# Fitting a helical minibinder to a PilZ domain

The target, a PilZ domain-containing protein from Acidobacteriota, offers a patch of β-strands bearing aromatic and aliphatic side chains, edged by arginine-rich loops. A binder here must cover greasy surface while accommodating polar groups and positive charge.

Target sequence: MSTYADRRDTRRIIVGPEFSISFLLKGHDYRDVRITNLSPGGCFALVGARDARLFERGAVLENLVLLHPELPKAPIIAAVSYVLGGRPGADPMEMVGIGIQFLGVEDAAQGALNVWVDASTASQQ

Starting binder, 73 residues: QKFFDEKKIEKFDKLFRSLQKEFKKEYKDAESEKKIDFSLLSLVGYYLTQGGDETFDEIKKKIAKIIKKELKQ

Co-folded model of the target and the binder:
């Protein structure tokens, strides 16, 4: 039995309502989708259950852009890692949490994101 | 590409539902419902991703305490 702690949890930043993303998923354009935490390798987004029908594990998010002024603007390719909430029969007005993994980040943008996360981690300590 | 274990995701989904039930009386209208669900999902998603050693009961208590404090603000 393996017991380990995810060492990357110290690099995950809880972010406020001014942080959002946009992306293309299965041909549908999603704009100003709120995120609530951010790391060098991913983020956690919140959507309404009606909007979440296309978010399946492994689904590719194309042209993902971080929409906060301090974050790099280069488009990211990402995938849905997991979904919380939104079970069949759920109220369509319910919120659904989407775990997002970044698959492709341009080197300069990755560097800028890493710097931002490191600076933000020190600030939140 | 790395995905979380399906059983872990299911456990945290049940945690989210359990917390919704605990705060059911605070769901007074569409605005409060959205605000509470936003906070619950944000916190549950954080702990799911963090992967610490805390038990489910410990995580639930921590989240509930934070939500109760937010509701008093």
């Amino acid at each position: 039995m393996s017991t380990y702690a995810d060492r990357r949890d110290t690099r995950r930043i809880i972010v406020g309502p001014e942080f959002s993303i946009s992306f293309l998923l299965k041909g549908h354009d999603y704009r100003d989708v709120r995120i609530t935490n951010l790391s060098p390798g991913g983020c956690f987004a919140l959507v309404g259950a009606r909007d979440a029908r296309l978010f399946e594990r492994g689904a590719v998010l194309e042209n993902l852009v971080l929409l906060h002024p301090e974050l790099p603007k280069a488009p990211i390719i990402a995938a849905v890692s997991y979904v919380l909430g939104g079970r069949p029969g759920a109220d369509p007005m319910e919120m659904v949490g989407i775990g997002i993994q970044f698959l492709g980040v341009e080197d300069a943008a990755q560097g800028a994101l890493n710097v931002w996360v490191d600076a933000s981690t020190a600030s939140q300590q | 590409q790395k995905f979380f274990d399906e059983k872990k995701i299911e456990k945290f989904d049940k945690l989210f539902r359990s917390l919704q039930k605990e705060f059911k009386k605070e769901y007074k209208d569409a605005e409060s419902e959205k605000k509470i669900d936003f906070s619950l999902l944000s916190l549950v998603g954080y702990y799911l991703t963090q992967g610490g050693d805390e038990t489910f009961d410990e995580i639930k208590k921590k989240i509930a305490k934070i939500i109760k404090k937010e509701l008093k603000q």

All structures and binding changes described here are computational predictions, not experimental observations. Each mutant is built on and compared with the best design so far, called the reference. The first reference is the starting binder, which has no reliably modelled binding position.

## Mutant 1

Histidine in place of Phe3 and asparagine in place of Gly45 are predicted to stabilize the complex greatly. The binder now docks. Its Asn45, on helix 2, lies against target Phe44 and Tyr82 and hydrogen-bonds to target Asn37 and Tyr82, while His3, on helix 1, makes no lasting contact. An amide suits this mix of rings and polar groups, making Asn45 the likelier contributor, though it is not tested alone. Both changes are kept.

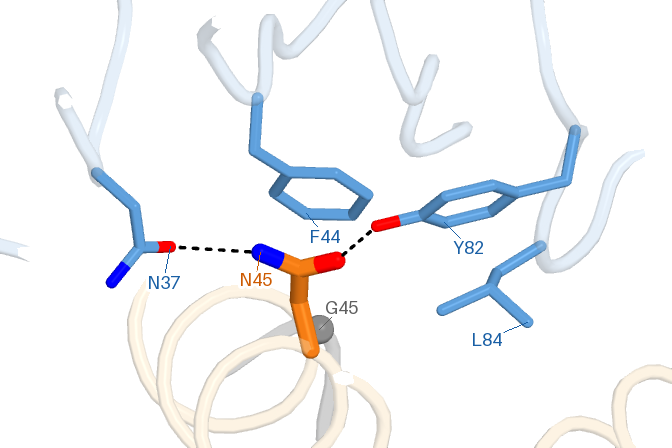
Asparagine in place of Gly45 near target Asn37, Phe44 and Tyr82, with the old side chain gray, the new one orange and target residues blue. Throughout, dashed lines are the polar contacts of just the one model drawn; the description keeps to bonds found in a majority of the models.

## Mutant 2

With serine in place of Gln1, arginine in place of Phe38 and valine in place of Thr49, the complex is predicted to be more stable. Ser1 only grazes target Gln101, where glutamine made a backbone hydrogen bond. Arg38 keeps phenylalanine's contact with target Leu46 and trades Arg34 and Thr36 for Met95, though its charge sits near Arg34. Val49 rests on target Arg12 without threonine's hydrogen bonds, and binder Asn45 loses its bond to target Asn37. These contacts do not readily explain the gain. All three changes carry forward.

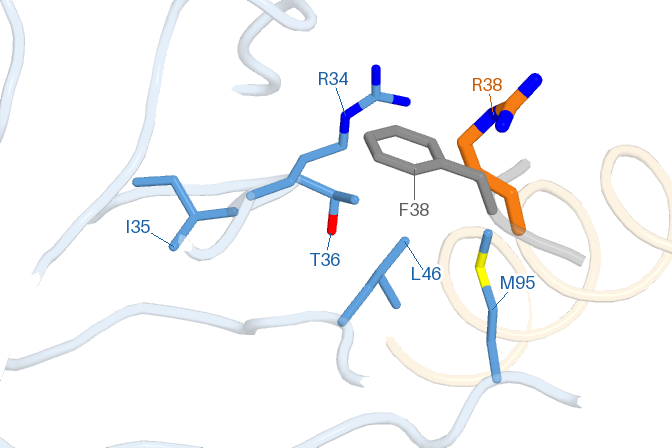
Arginine in place of Phe38, with target Arg34, Thr36, Leu46 and Met95.

## Mutant 3

Glutamate in place of Asp13 and tryptophan in place of Phe16, both on helix 1, are predicted to destabilize the complex severely. Glu13 forms a salt bridge with target Arg87 but gives up aspartate's hydrogen bond to the Gly85 backbone. Trp16 covers Gly85 as phenylalanine did. Binder Asp37 also releases target Met95, and new hydrogen bonds from binder Ser42 and Asn45 apparently cannot compensate.

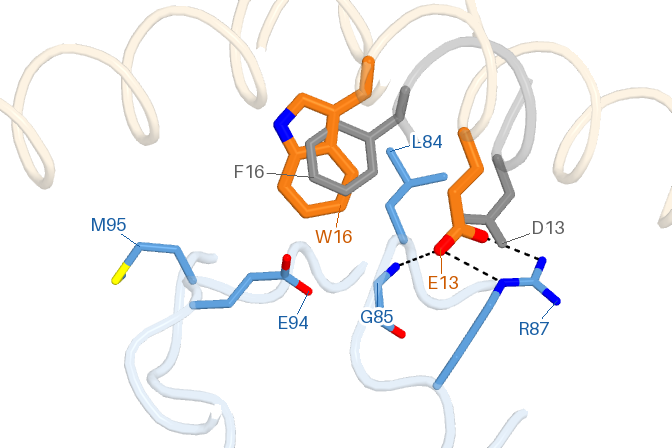
Glutamate in place of Asp13 and tryptophan in place of Phe16, beside target Gly85, Arg87 and Met95.

## Mutant 4

Asparagine in place of Leu41, together with glutamine in place of Asn45, is predicted to destabilize the complex sharply. No reliable docking remains. In the reference, Leu41 nestles among target Phe44, Leu46, Leu84, Met95, Val96 and Gly97, where an amide would probably be costly to bury. The longer Gln45 may also misplace the bond to target Tyr82.

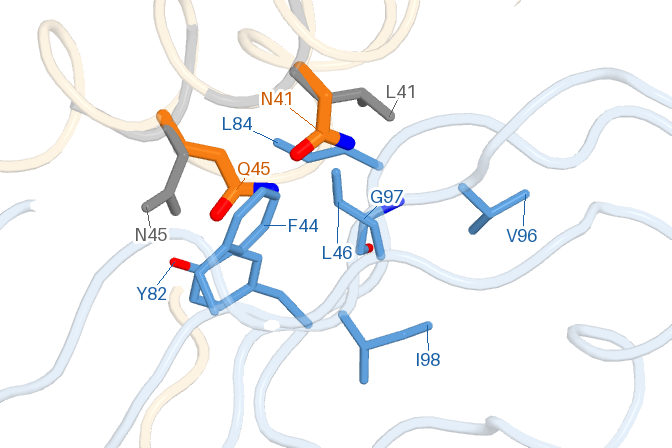
Asparagine in place of Leu41 and glutamine in place of Asn45, overlaid on the reference pose near target Phe44, Leu46 and Tyr82.

## Mutant 5

For glutamine in place of Arg17 and isoleucine in place of Asn45, the prediction is strong destabilization. The binder again has no dependable position. Removing Arg17 should relieve repulsion from target Arg87, although it sacrifices their packing. Isoleucine cannot hydrogen-bond to target Tyr82, which seems the more plausible problem.

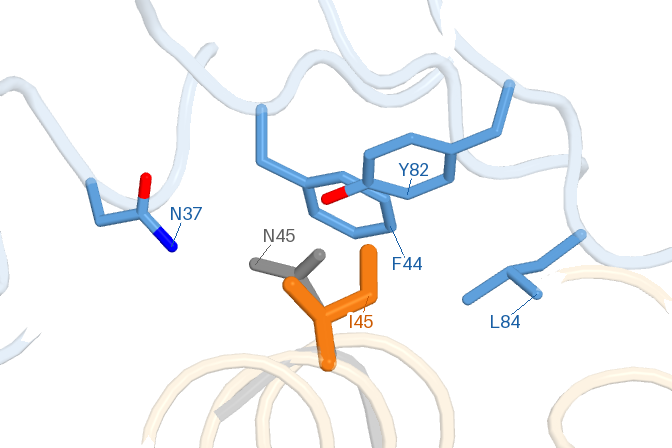
Isoleucine in place of Asn45, overlaid on the reference pose with target Asn37, Phe44 and Tyr82.

## Mutant 6

Tyrosine in place of Arg17 and asparagine in place of Asp37 are predicted to destabilize the complex. Tyr17 looks comfortable: it removes the like-charge pairing, lies against target Gly85 and Arg87, and hydrogen-bonds to the Gly86 and Arg87 backbone. The binder's new Asn37, however, loses both aspartate's packing on target Met95 and its bond to that backbone, which may outweigh the gains.

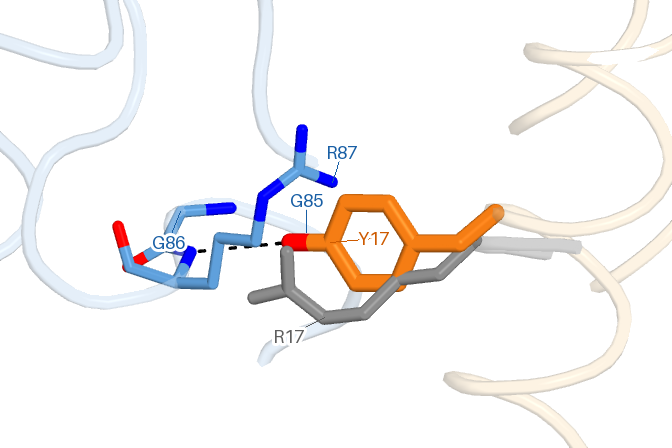
Tyrosine in place of Arg17, alongside target Gly85, Gly86 and Arg87.

## Mutant 7

A large predicted destabilization follows from lysine in place of His3 and phenylalanine in place of Leu48. Lys3 newly reaches target Gln101, but Phe48 fails to keep leucine's contact with target Tyr82. Binder Leu41 loses target Phe44, and binder Asp37 approaches the like-charged target Glu94. The rigid ring may be disturbing how helix 2 sits.

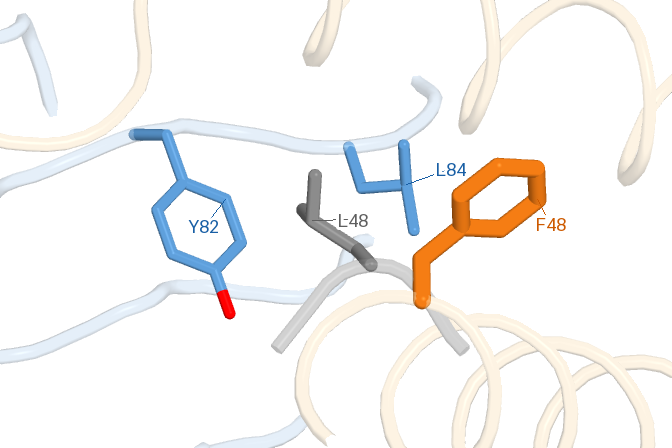
Phenylalanine in place of Leu48, with target Tyr82 and Leu84.

## Mutant 8

Tryptophan in place of Glu33 and tyrosine in place of Leu41 are predicted to destabilize the complex greatly. No convincing pose survives. Glu33 had no steady partner, so suspicion falls on position 41, where tyrosine's ring and hydroxyl may not fit the hydrophobic patch that leucine occupies.

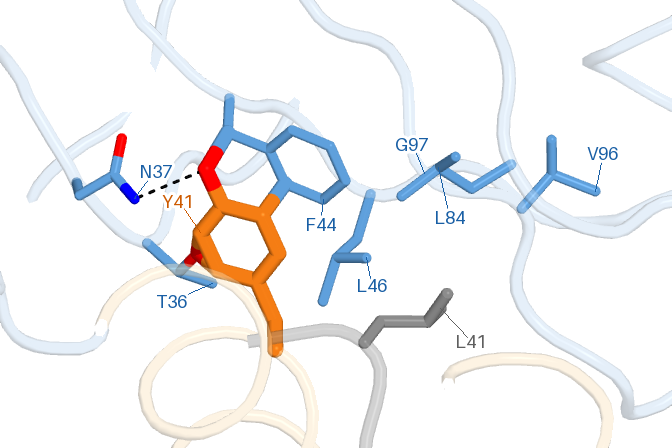
Tyrosine in place of Leu41, among target Phe44, Leu46, Leu84 and Val96.

## Mutant 9

With glutamine in place of Asp13 and histidine in place of Lys24, the model predicts a less stable complex. Gln13 keeps the bond to the target's Gly85 backbone and adds packing on Leu84 and Gly85, but removes a negative charge beside Arg87. His24 loses lysine's glancing contact with target Glu94, and binder Asp37 leaves target Met95. Any of these could contribute.

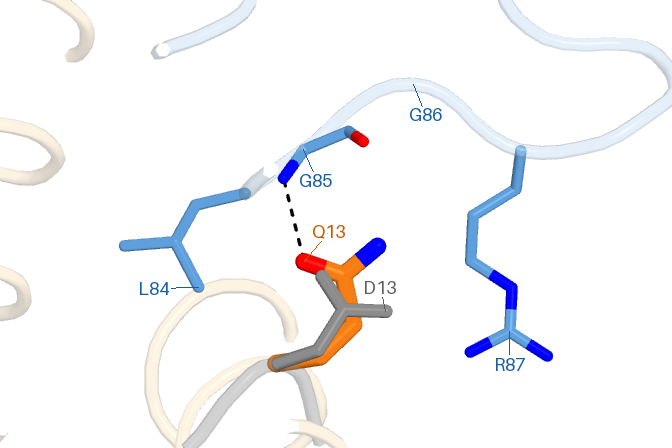
Glutamine in place of Asp13, near target Leu84, Gly85 and Arg87.

## Mutant 10

Tyrosine in place of Phe16, tyrosine in place of Lys34 and isoleucine in place of Leu41 are together predicted to destabilize the complex heavily. Tyr16 stays on target Gly85 and adds a bond to the Met95 backbone, while Tyr34 packs against Met95, which lysine only brushed. Yet Ile41 loses Met95, and binder Asp37 loses its bond to that backbone. Even a leucine isomer may fit poorly here, though the tyrosines could share responsibility.

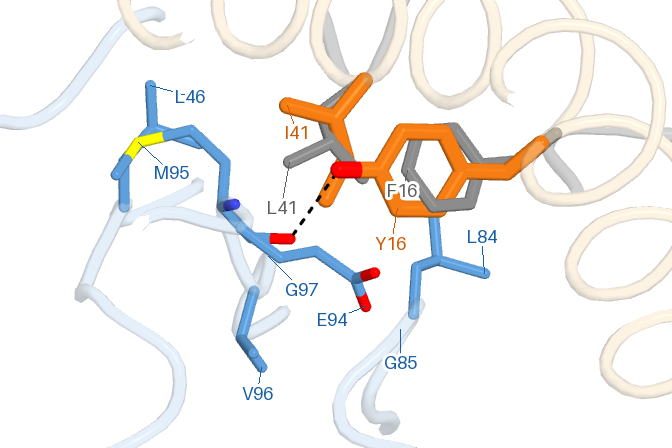
Isoleucine in place of Leu41 and tyrosine in place of Phe16, around target Leu46, Gly85 and Met95.

## Mutant 11

Glutamine in place of Phe4 and asparagine in place of Glu6, early in helix 1, are predicted to destabilize the complex. Gln4 loses phenylalanine's packing on target Tyr82, and Asn6 reduces a salt bridge with target Arg57 to a neutral hydrogen bond. Both plausibly cost something, despite contacts gained by binder Asn45 and Leu48.

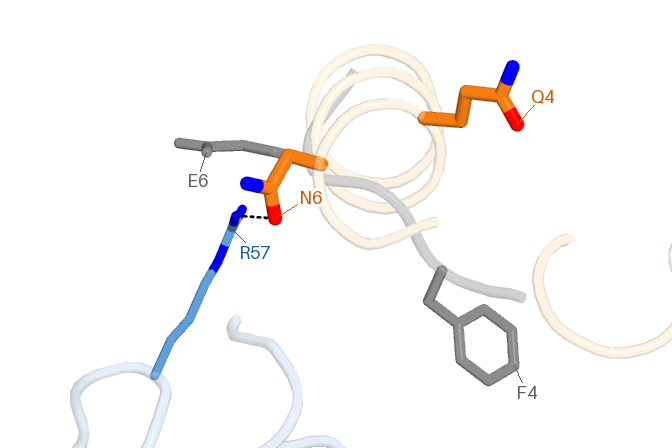
Glutamine in place of Phe4 and asparagine in place of Glu6 near target Arg57, with the old binder overlaid on the new pose.

## Mutant 12

The complex is predicted to be far less stable with histidine in place of Arg38 and valine in place of Leu48. His38 abandons target Leu46 and Met95 and merely skims Leu84, while Val48 no longer holds target Tyr82. The binder shifts, and its Ile9, Asp13 and Phe16 lose their contacts with target Tyr82 and Gly85. The longer originals on helix 2 may help position both helices.

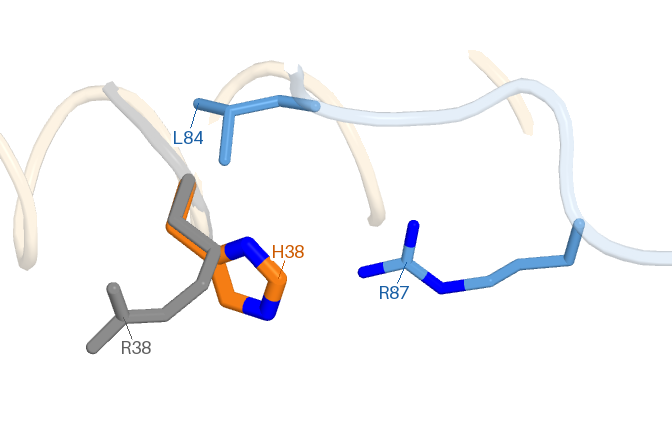
Histidine in place of Arg38 near target Leu84 and Arg87, with the old binder overlaid on the new pose.

## Mutant 13

Isoleucine in place of Tyr46 and proline in place of Gly51 are predicted to stabilize the complex. Ile46 settles against target Asn37, whereas tyrosine had no steady partner, and binder Asn45 regains its bond to that residue. Pro51, like the glycine, stays clear of the target, but might stiffen the loop after helix 2. Their shares cannot be separated, and this mutant becomes the reference.

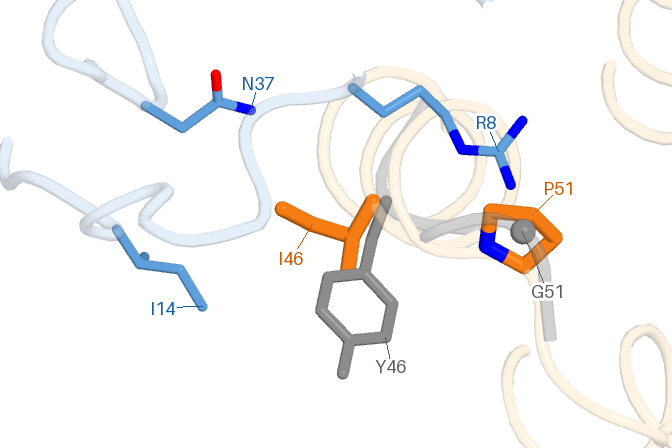
Isoleucine in place of Tyr46 and proline in place of Gly51, with target Arg8, Ile14 and Asn37.

## Mutant 14

Proline in place of Phe4, tyrosine in place of Arg17 and glutamine in place of Asp37 leave predicted stability essentially unchanged. Pro4 touches target Tyr82, which Phe4 no longer does in this reference. Tyr17 again bonds to the target's Gly86 and Arg87 backbone. Gln37 keeps the packing on target Met95 without the hydrogen bond, so that bond seems dispensable in this combination. The reference stays.

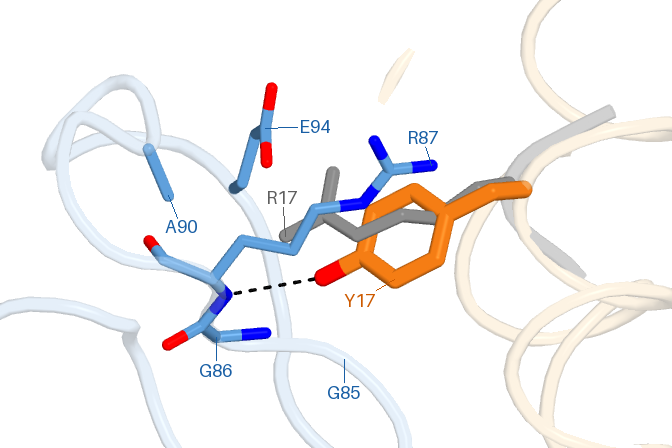
Tyrosine in place of Arg17, beside target Gly85, Gly86 and Arg87.

## Mutant 15

Tryptophan in place of Arg17, paired with asparagine in place of Lys24, is predicted to destabilize the complex markedly. Trp17 removes the repulsion and covers target Gly85 and Arg87, though without tyrosine's hydrogen bonds. Asn24 loses a marginal contact with target Glu94. Such modest differences leave the size of the drop unexplained.

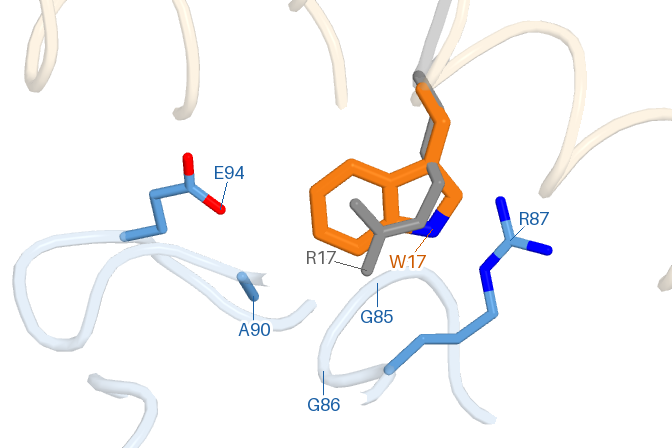
Tryptophan in place of Arg17, near target Gly85, Gly86 and Arg87.

## Mutant 16

With glutamate in place of Lys24 and alanine in place of Val49, predicted stability falls steeply. The binder cannot be placed reliably. The charge reversal could repel target Glu94, and alanine offers less surface than valine to target Arg12. Either or both may matter.

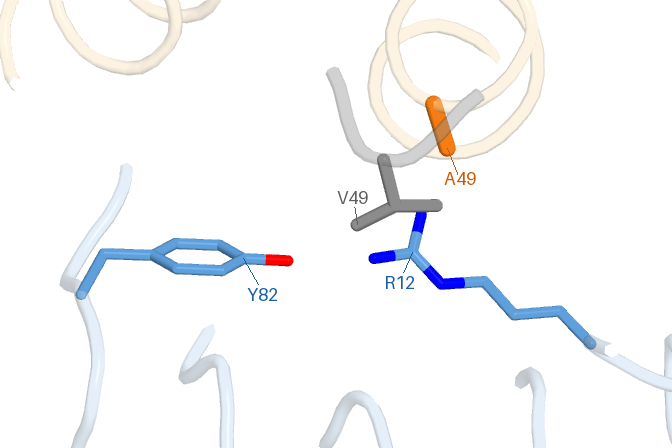
Alanine in place of Val49, overlaid on the reference pose with target Arg12 and Tyr82.

## Mutant 17

Valine in place of Leu41 and asparagine in place of Gln50 are predicted to destabilize the complex severely. Docking again becomes uncertain. Gln50, in the binder's loop, only skirted target Thr10, Arg11 and Arg12, so the likelier cause is that valine is too short to fill leucine's hydrophobic seat.

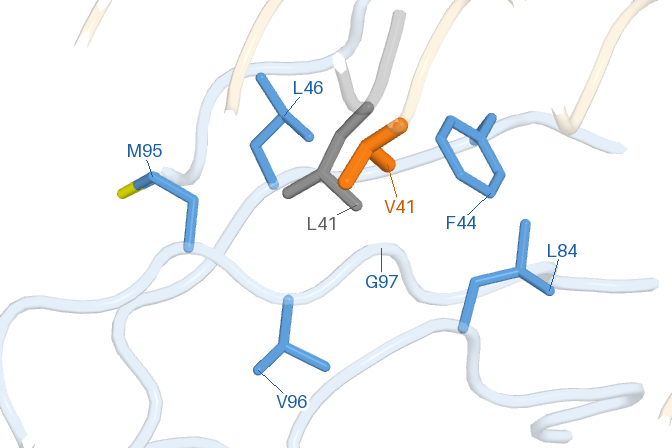
Valine in place of Leu41, overlaid on the reference pose among target Phe44, Leu46, Leu84 and Met95.

## Mutant 18

Serine in place of Asp5 and threonine in place of Val49 are predicted to make little difference to stability. Ser5 drops a faint contact with target Arg57. Thr49 keeps valine's packing on target Arg12 and adds a hydrogen bond, while binder Ile46 loses target Asn37. Either β-branched residue appears acceptable at position 49, and the reference stays.

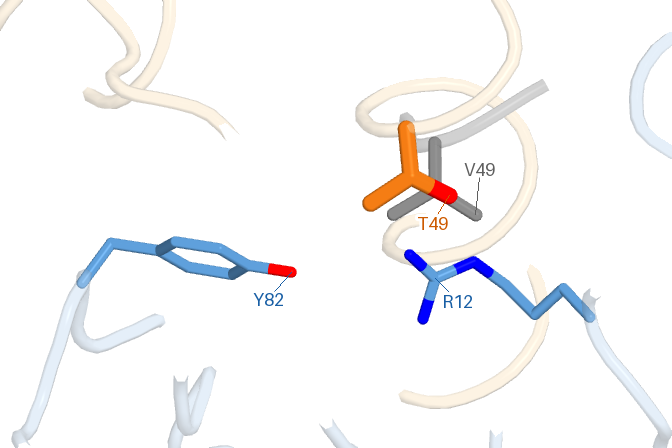
Threonine in place of Val49, with target Arg12 and Tyr82.

## What this target wants

The best design is mutant 13, which includes the changes from mutants 1 and 2. It docks confidently and is predicted to form a far more stable complex than the starting binder.

Final binder: SKHFDEKKIEKFDKLFRSLQKEFKKEYKDAESEKKIDRSLLSLVNIYLVQPGDETFDEIKKKIAKIIKKELKQ

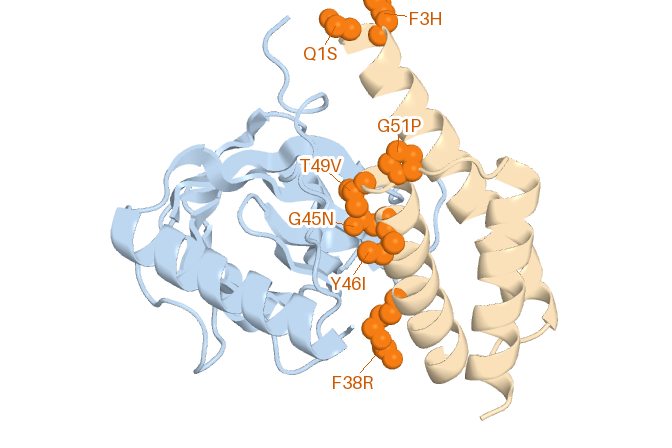
The final complex, with the target pale blue, the binder pale orange and side chains that differ from the start as orange spheres.

Because changes always come in groups, these preferences are inferences. On binder helix 2, the predictions favor leucine at 41 in the hydrophobic patch and asparagine at 45, bonding to target Asn37 and Tyr82. Around them, they favor the long side chain of Arg38 across target Leu46 and Met95, Ile46 against Asn37, Leu48 against Tyr82, and valine or threonine at 49 against Arg12. Binder position 37 fares best as aspartate or glutamine touching target Met95.

On helix 1, the favored arrangement has Ile9 on target Tyr82, Phe16 on Gly85, and Asp13 bonding to the Gly85 backbone and, in the final model, pairing with Arg87. Binder Lys24 is worth retaining despite its slight contact, since every mutant replacing it is predicted to be less stable.

The predictions argue against changing the size, branching or polarity of binder Leu41, replacing Asn45, resizing Leu48 or enlarging Phe16. They also caution against assuming that an added hydrogen bond, or removal of a like-charge pair, will strengthen the complex.